The starting design is a 78-residue helical minibinder that lies against a globin, mainly by way of its own fourth helix. Nothing here has been tested at the bench: the structures and every change in binding are computed predictions.

Target sequence: MEPNTIYQHAGGWDALYRLSDVFYHLCLQDPLLQPLFGHEQPGHVEKFTAFTAETFGGPDRFSKEMGGFRHLIEAHRGFNITEEQRQRFVELYLQAADQAQLSADEPFRNALKSHVDFGSHVATQNSHARTDAELHPLREVPKWQW

Starting binder: MSEEEREKQKRFLEVMLEIARKFGRDNGVDDDIVVKYAKIFVEKTGLFKFFEVDDLTELDLLFIYLNFGVFFFFHYNS

Here is the predicted structure of the unmutated complex.
Amino acid sequence: MEPNTIYQHAGGWDALYRLSDVFYHLCLQDPLLQPLFGHEQPGHVEKFTAFTAETFGGPDRFSKEMGGFRHLIEAHRGFNITEEQRQRFVELYLQAADQAQLSADEPFRNALKSHVDFGSHVATQNSHARTDAELHPLREVPKWQW
Amino acid sequence: MSEEEREKQKRFLEVMLEIARKFGRDNGVDDDIVVKYAKIFVEKTGLFKFFEVDDLTELDLLFIYLNFGVFFFFHYNS
């Protein structure tokens, strides 16, 4: 059996959009995370979707149209994310996957958890950066492989 | 593949073997198994092309470790 990309396995753009939409609203409702997200903003769910789609082998829309990894790294400066917030973020992401009814097979759920574990650590580190030298080095958007 | 790419792949594999052995200890997987899958991971994914071995950060190592896990659990359990 030839494996599809993680993107295709997830159900493509529409499935990842549902995940991102549920996740965003869970974060807006969570007292610990709400201060990091503020109020609802147009295009935020689209940005979440585009990043995840690209990292899972889908369209390169995030890199080509939305400022890419440089923008993501810089956007987290000054947020001073706590470890408790980081862990809650991961928890809500996985909860959102259940609520959005994404595939429940173990390999895919491990990929989702790995994706958000990595992303939350990057965001947390960059949120505390006081100089450009403390930011995670600018690289291509990471690509998960199975 | 160019000789430059082969050398980069070889150097990356040396780092990857250390990461895979740690993964095996963390997850209770025998050393010979994780070594086998580390070699396949490096060859199949081409991930070595996106990193410079002499310039790996802690976050780079975290990504590589986690992606090895994604690859391993997909292929070993399937």

Along that helix, the binder's Leu59, Leu62, Phe63, Leu66 and Val70 cover a surface that includes the target's Ala111, Phe118, Val122 and Trp144. Binder Asp60 forms a salt bridge with target Arg139, and binder Asn67 hydrogen-bonds to the backbone of target Gln145. The far end of the helix meets the target's last residue, Trp146.

## Trial 1: Phe74Arg

Phe74, near the end of the binder's fourth helix, rests against the target's Pro107 and Trp146. With Phe74Arg, predicted binding improves.

Arginine keeps the contact with Trp146 and loses the one with Pro107. A long side chain with a charged tip may suit this edge of the interface better than a greasy ring, though no new bond explains the gain. The variant becomes the current lead.

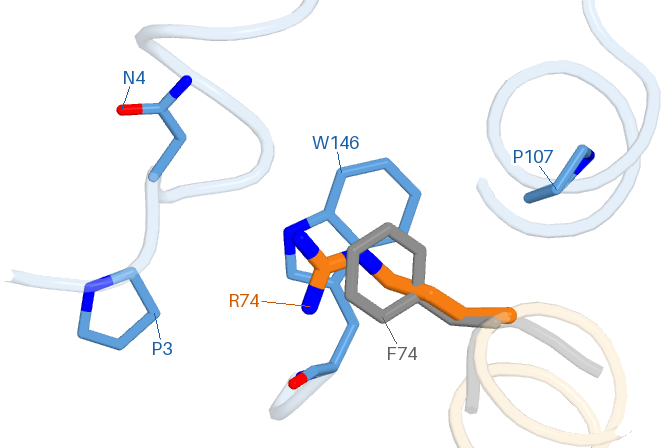
Phe74Arg, with the old side chain in gray, the new one in orange, and target residues including Pro107 and Trp146 in blue. Each close-up shows one of several predicted models, with close polar atoms joined by dashes; the discussion ignores those that don't recur across predictions.

## Trial 2: Phe73Val

Next door on the binder, Phe73 touches only the target's Asn110. When valine takes its place, modelled binding improves.

Although smaller, valine contacts target Glu106 and Pro107 as well as Asn110, so its compact shape probably nestles closer to that target helix. Val73 joins Arg74 in the current lead.

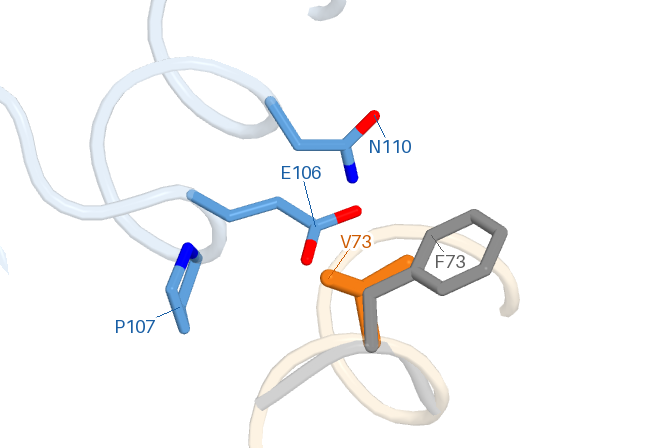
Phe73Val beside target Glu106, Pro107 and Asn110.

## Trial 3: Phe50Val

Phe50, in the binder's third helix, only grazes target Glu140. Phe50Val probably makes no real difference to predicted binding.

Valine finds no lasting partner, and binder Leu47 slips away from target Gln145. The ring was apparently contributing little. The current lead stands.

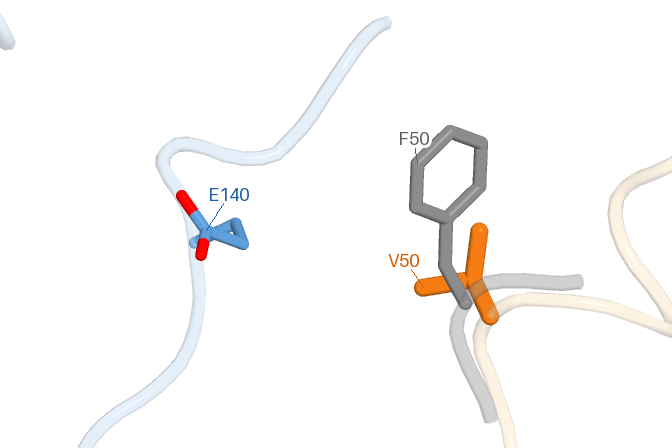
Phe50Val near target Glu140.

## Trial 4: Thr57Leu

Thr57 sits in the loop before the binder's fourth helix, against target Pro137. The Thr57Leu variant is predicted to engage the target more weakly.

Leucine still touches Pro137, but contacts shift elsewhere. Binder Phe41, Phe50 and Asn67 gain interactions with the target's tail, while binder Leu47 loses target Gln145, and binder Phe71 and His75 lose their hold on target Trp146. The substitution may nudge the whole binder into a poorer seat, and it is dropped.

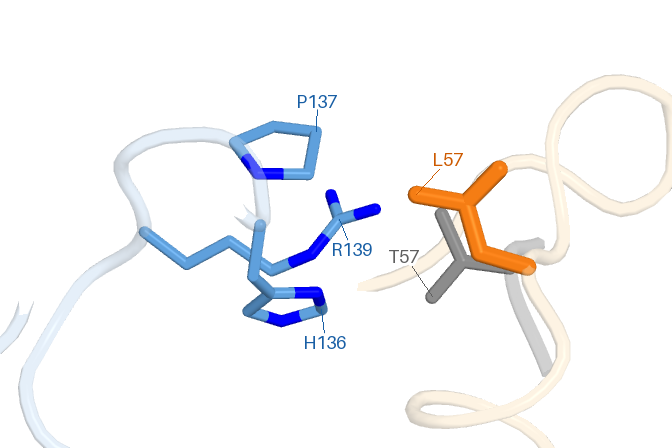
Thr57Leu with target His136, Pro137 and Arg139.

## Trial 5: His75Arg

His75, at the end of the binder's fourth helix, hydrogen-bonds to the backbone of target Trp146. Under His75Arg, computed binding is preserved.

Arginine makes the same backbone bond, which suggests that either polar side chain can do this job. Binder Leu47 loses touch with target Gln145 at no evident cost. The current lead keeps histidine.

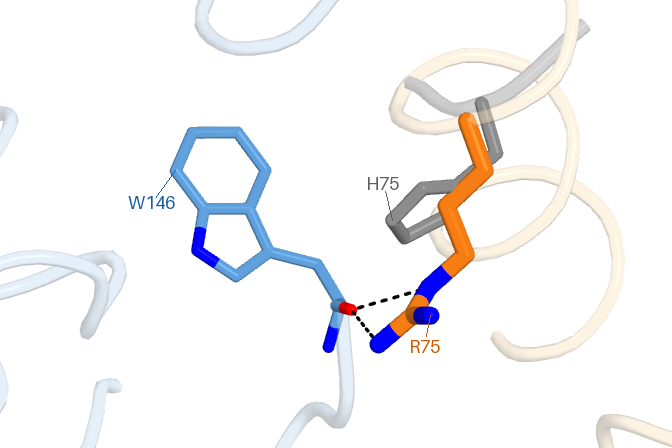
His75Arg next to target Trp146.

## Trial 6: Phe63Val + Leu66Glu

In the middle of the binder's fourth helix, Phe63 and Leu66 both press against target Phe118 and Trp144. Phe63 also reaches target Pro142, and Leu66 target Ser114. The double variant is expected to bind far less tightly than the current lead.

It cannot be placed reliably on the target, so its contacts are unknown. Shrinking one hydrophobic side chain and burying a charge beside it could both be costly, but this trial cannot separate the two. Neither is kept.

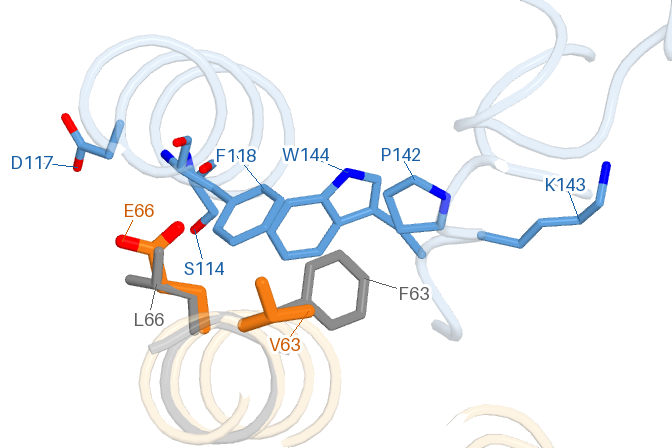
Phe63Val + Leu66Glu laid onto the earlier design's pose, with target Ser114, Phe118, Pro142 and Trp144.

## Trial 7: Leu47Val

Leu47, in the binder's third helix, leans on target Gln145. With Leu47Val, predicted binding holds steady.

The shorter valine only brushes Gln145, suggesting that this peripheral contact carries little weight. Leucine stays in the current lead.

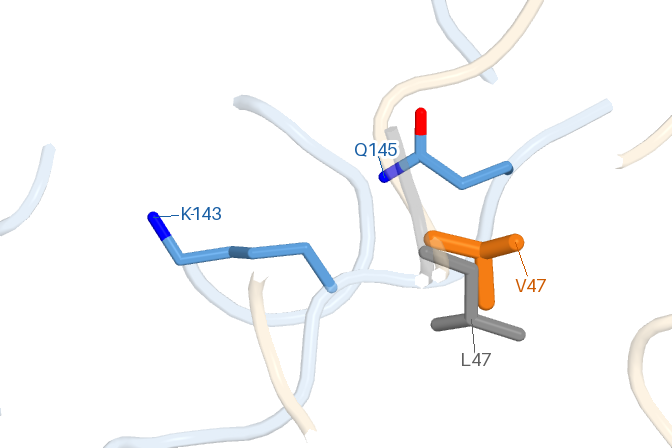
Leu47Val near target Lys143 and Gln145.

## Trial 8: Leu59Thr

At the start of the binder's fourth helix, Leu59 lies among target His121, Val122, Gln125 and His136. As for Leu59Thr, modelled binding is essentially unaffected.

Threonine touches target Phe118 and His136 and hydrogen-bonds to Gln125. In this partly polar spot, the new bond plausibly makes up for the lost hydrophobic packing. The current lead is unchanged.

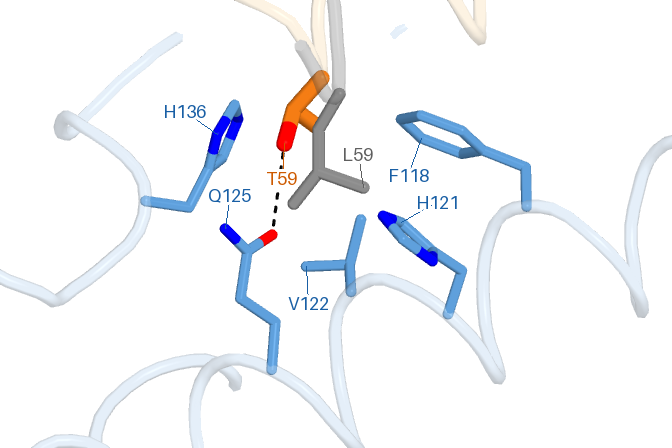
Leu59Thr among target Phe118, His121, Val122, Gln125 and His136.

## Trial 9: Leu66His

Binder Leu66, which contacts target Ser114, Phe118 and Trp144, now changes alone. Leu66His is predicted to impair binding.

Histidine keeps Ser114 and Trp144 and adds a hydrogen bond to target Asp117, but it gives up Phe118. The bond probably cannot repay the loss of that hydrophobic contact and the cost of taking a polar ring out of water. Leucine remains.

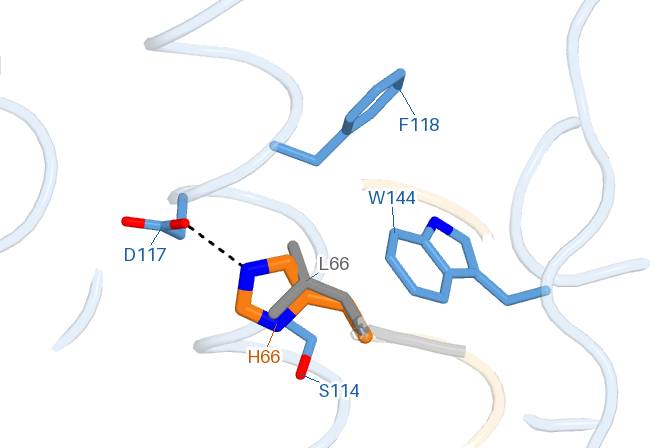
Leu66His with target Ser114, Asp117, Phe118 and Trp144.

## Trial 10: Val70Tyr

One helical turn along the binder, Val70 tucks between target Ala111, Trp144 and Trp146. Predicted engagement of the target by the Val70Tyr variant falls sharply.

No dependable bound arrangement emerges. The likeliest reason is size, since a hollow that fits valine would have little room for tyrosine's ring. The current lead retains valine.

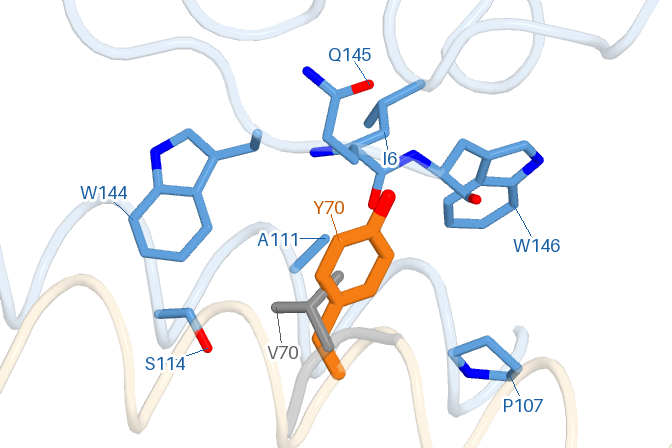
Val70Tyr with target residues including Ala111, Trp144 and Trp146.

## Trial 11: Leu47Ile + Leu59Arg

Two binder leucines change together: Leu47, which touches target Gln145, and Leu59, which meets target His121, Val122, Gln125 and His136. Under this pair, computed binding is severely impaired.

The variant's position on the target is too uncertain to read contacts from. Arginine is the stronger suspect, because position 47 tolerates valine and a long, charged side chain could crowd a site that accepts leucine or threonine. Neither substitution is tested alone, however, and both are discarded.

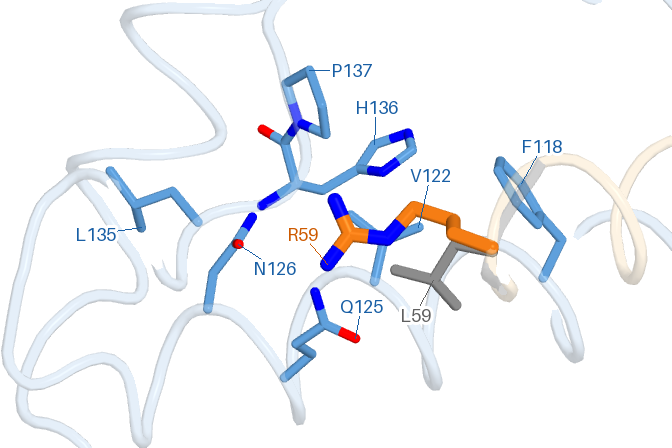
Leu59Arg laid onto the earlier design's pose, with target residues including Val122, Gln125 and His136.

## Trial 12: Phe71Arg

Phe71, on the binder's fourth helix, lies against target Trp146. The Phe71Arg variant is expected to bind less tightly than the current lead.

Arginine still touches Trp146 and hydrogen-bonds to its backbone, and binder Arg74 picks up target Pro107. Yet binder Val70 loses its contact with Trp146, and binder His75 loses its bond there. The newcomer seems to disrupt its neighbours' grip on the tryptophan, so phenylalanine stays.

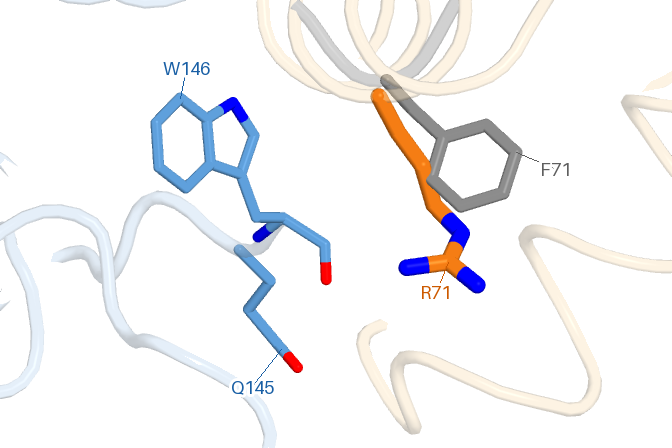
Phe71Arg beside target Gln145 and Trp146.

## Trial 13: Gly69Asn + Arg74Asn

On the same binder helix, Gly69 scarcely reaches target Asn110, while Arg74 rests on target Trp146. With both changed to asparagine, predicted binding stays level.

Asn69 hydrogen-bonds to target Asn110 and Ser114, and Asn74 touches target Pro107 and Trp146, while binder Val73 loses Pro107. Gains and losses may cancel, or the new bonds may merely replace bonds to water. The pair is not carried forward.

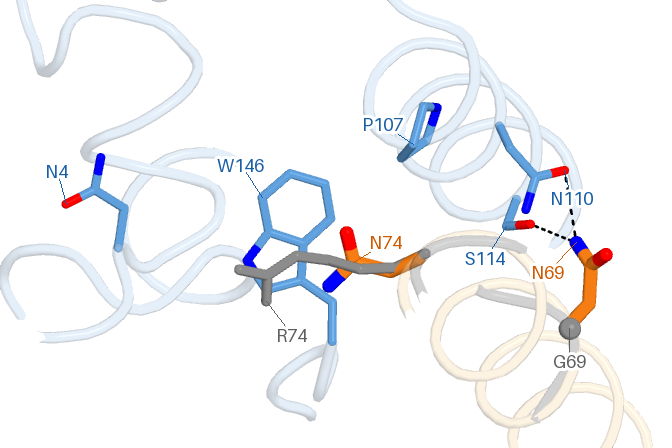
Gly69Asn + Arg74Asn with target Pro107, Asn110, Ser114 and Trp146.

## Trial 14: Phe41Leu + Phe50Gln

Phe41, in the binder's second helix, makes only glancing contact with target Gln145, as binder Phe50 does with target Glu140. For this pair of substitutions, modelled binding improves.

Leu41 remains at the fringe of Gln145, whereas Gln50 settles against target Lys143 and hydrogen-bonds to its backbone. That bond is an appealing explanation, since valine at position 50 cannot make it and brings no gain, but a contribution from Leu41 cannot be excluded. Both enter the current lead.

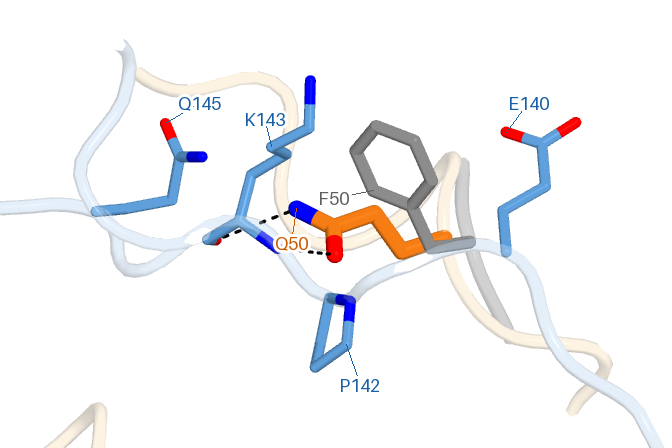
Phe50Gln with target Glu140, Pro142, Lys143 and Gln145.

## Trial 15: Asn67Phe + Val70Ala

Binder Asn67 lies against target Trp144 and Gln145, bonding to the latter's backbone, and binder Val70 sits between target Ala111, Trp144 and Trp146. Asn67Phe + Val70Ala is predicted to weaken binding drastically.

No credible complex results. Phenylalanine's side chain cannot replace the hydrogen bond, and alanine probably leaves a gap, so either or both could be responsible. The current lead takes neither.

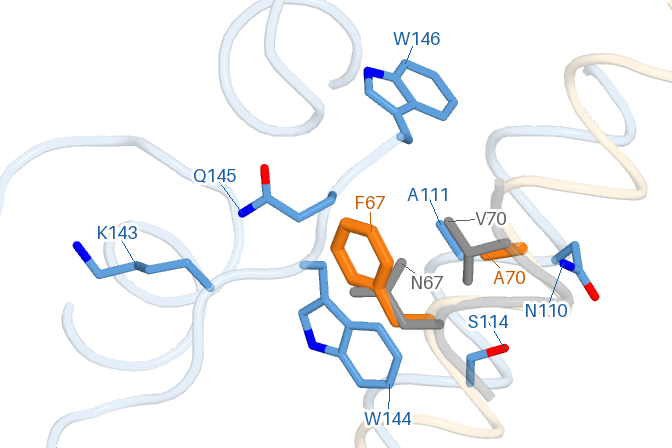
Asn67Phe + Val70Ala laid onto the earlier design's pose, with target Ala111, Trp144, Gln145 and Trp146.

## Trial 16: His75Trp

In the current lead, His75 both touches target Trp146 and bonds to its backbone. The His75Trp variant's computed hold on the target drops steeply.

Its placement is unreliable, so contacts cannot explain the loss. Because flexible arginine is tolerated here, tryptophan's broad, rigid ring may simply be unable to fit while making the backbone bond. Histidine is retained.

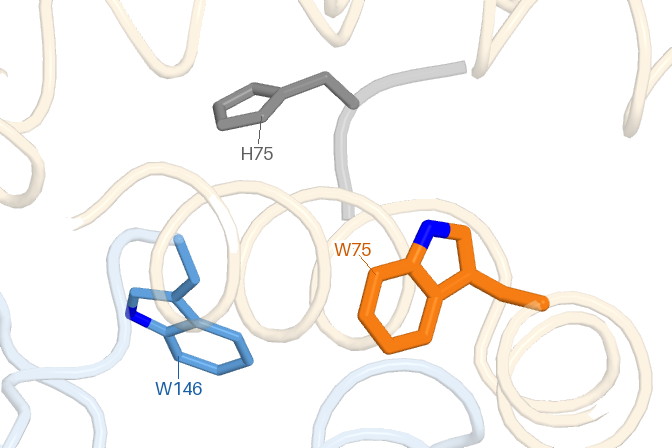
His75Trp next to target Trp146.

## Trial 17: Phe63Ile

Binder Phe63 nestles against target Phe118, Pro142 and Trp144. Under Phe63Ile, predicted binding is maintained.

Isoleucine reaches the same partners, and binder Thr57 gains packing and a hydrogen bond with target His136. Position 63 appears to need hydrophobic bulk but not necessarily a ring, which hints that the glutamate is the larger problem in Phe63Val + Leu66Glu. The current lead keeps phenylalanine.

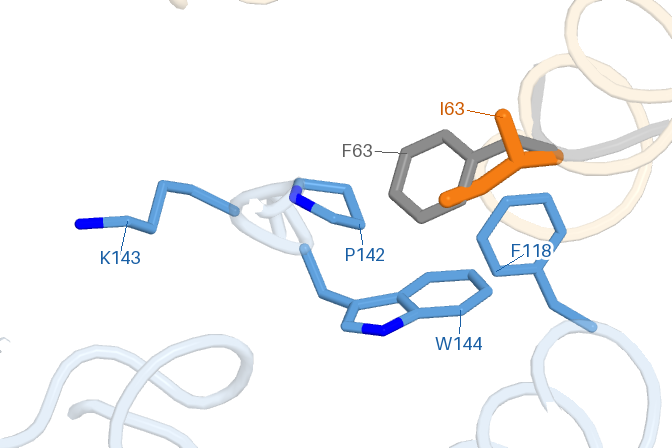
Phe63Ile with target Phe118, Pro142, Lys143 and Trp144.

## The resulting design

The best design overall is the variant from trial 14, which carries Phe41Leu + Phe50Gln + Phe73Val + Phe74Arg. It is predicted to bind far better than the start, and its interface is modelled with confidence.

Final binder: MSEEEREKQKRFLEVMLEIARKFGRDNGVDDDIVVKYAKILVEKTGLFKQFEVDDLTELDLLFIYLNFGVFFVRHYNS

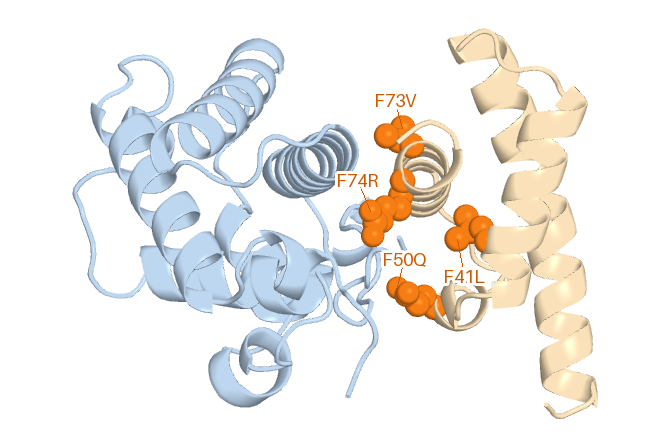
The whole final complex, with the target in pale blue, the binder in pale orange and the side chains that differ from the start as orange spheres.

## What this target wants

The predictions favor a helix with a hydrophobic face over the target's Phe118 and Trp144. On the binder, that means phenylalanine or isoleucine at 63, leucine at 66 and a compact valine at 70, with Phe71 against target Trp146. Polar links accompany this core: binder Asp60 pairs with target Arg139, binder Asn67 bonds to the backbone of target Gln145, and histidine or arginine at binder position 75 bonds to the backbone of target Trp146. The worth of the first two is not tested in isolation.

The predicted gains come at the rim, where binder phenylalanines give way to valine at 73, arginine at 74 and, as a pair, leucine at 41 and glutamine at 50. Binder position 47 accepts leucine or valine, and 59 accepts leucine or threonine.

The predictions argue against large rings at binder positions 70 and 75, polar or charged side chains at 66, arginine at 71 and leucine at 57. Arginine at 59 and phenylalanine at 67 are also suspect, though each appears only in a pair. A new hydrogen bond looks like a poor bargain here whenever it costs packing against the target's aromatic residues.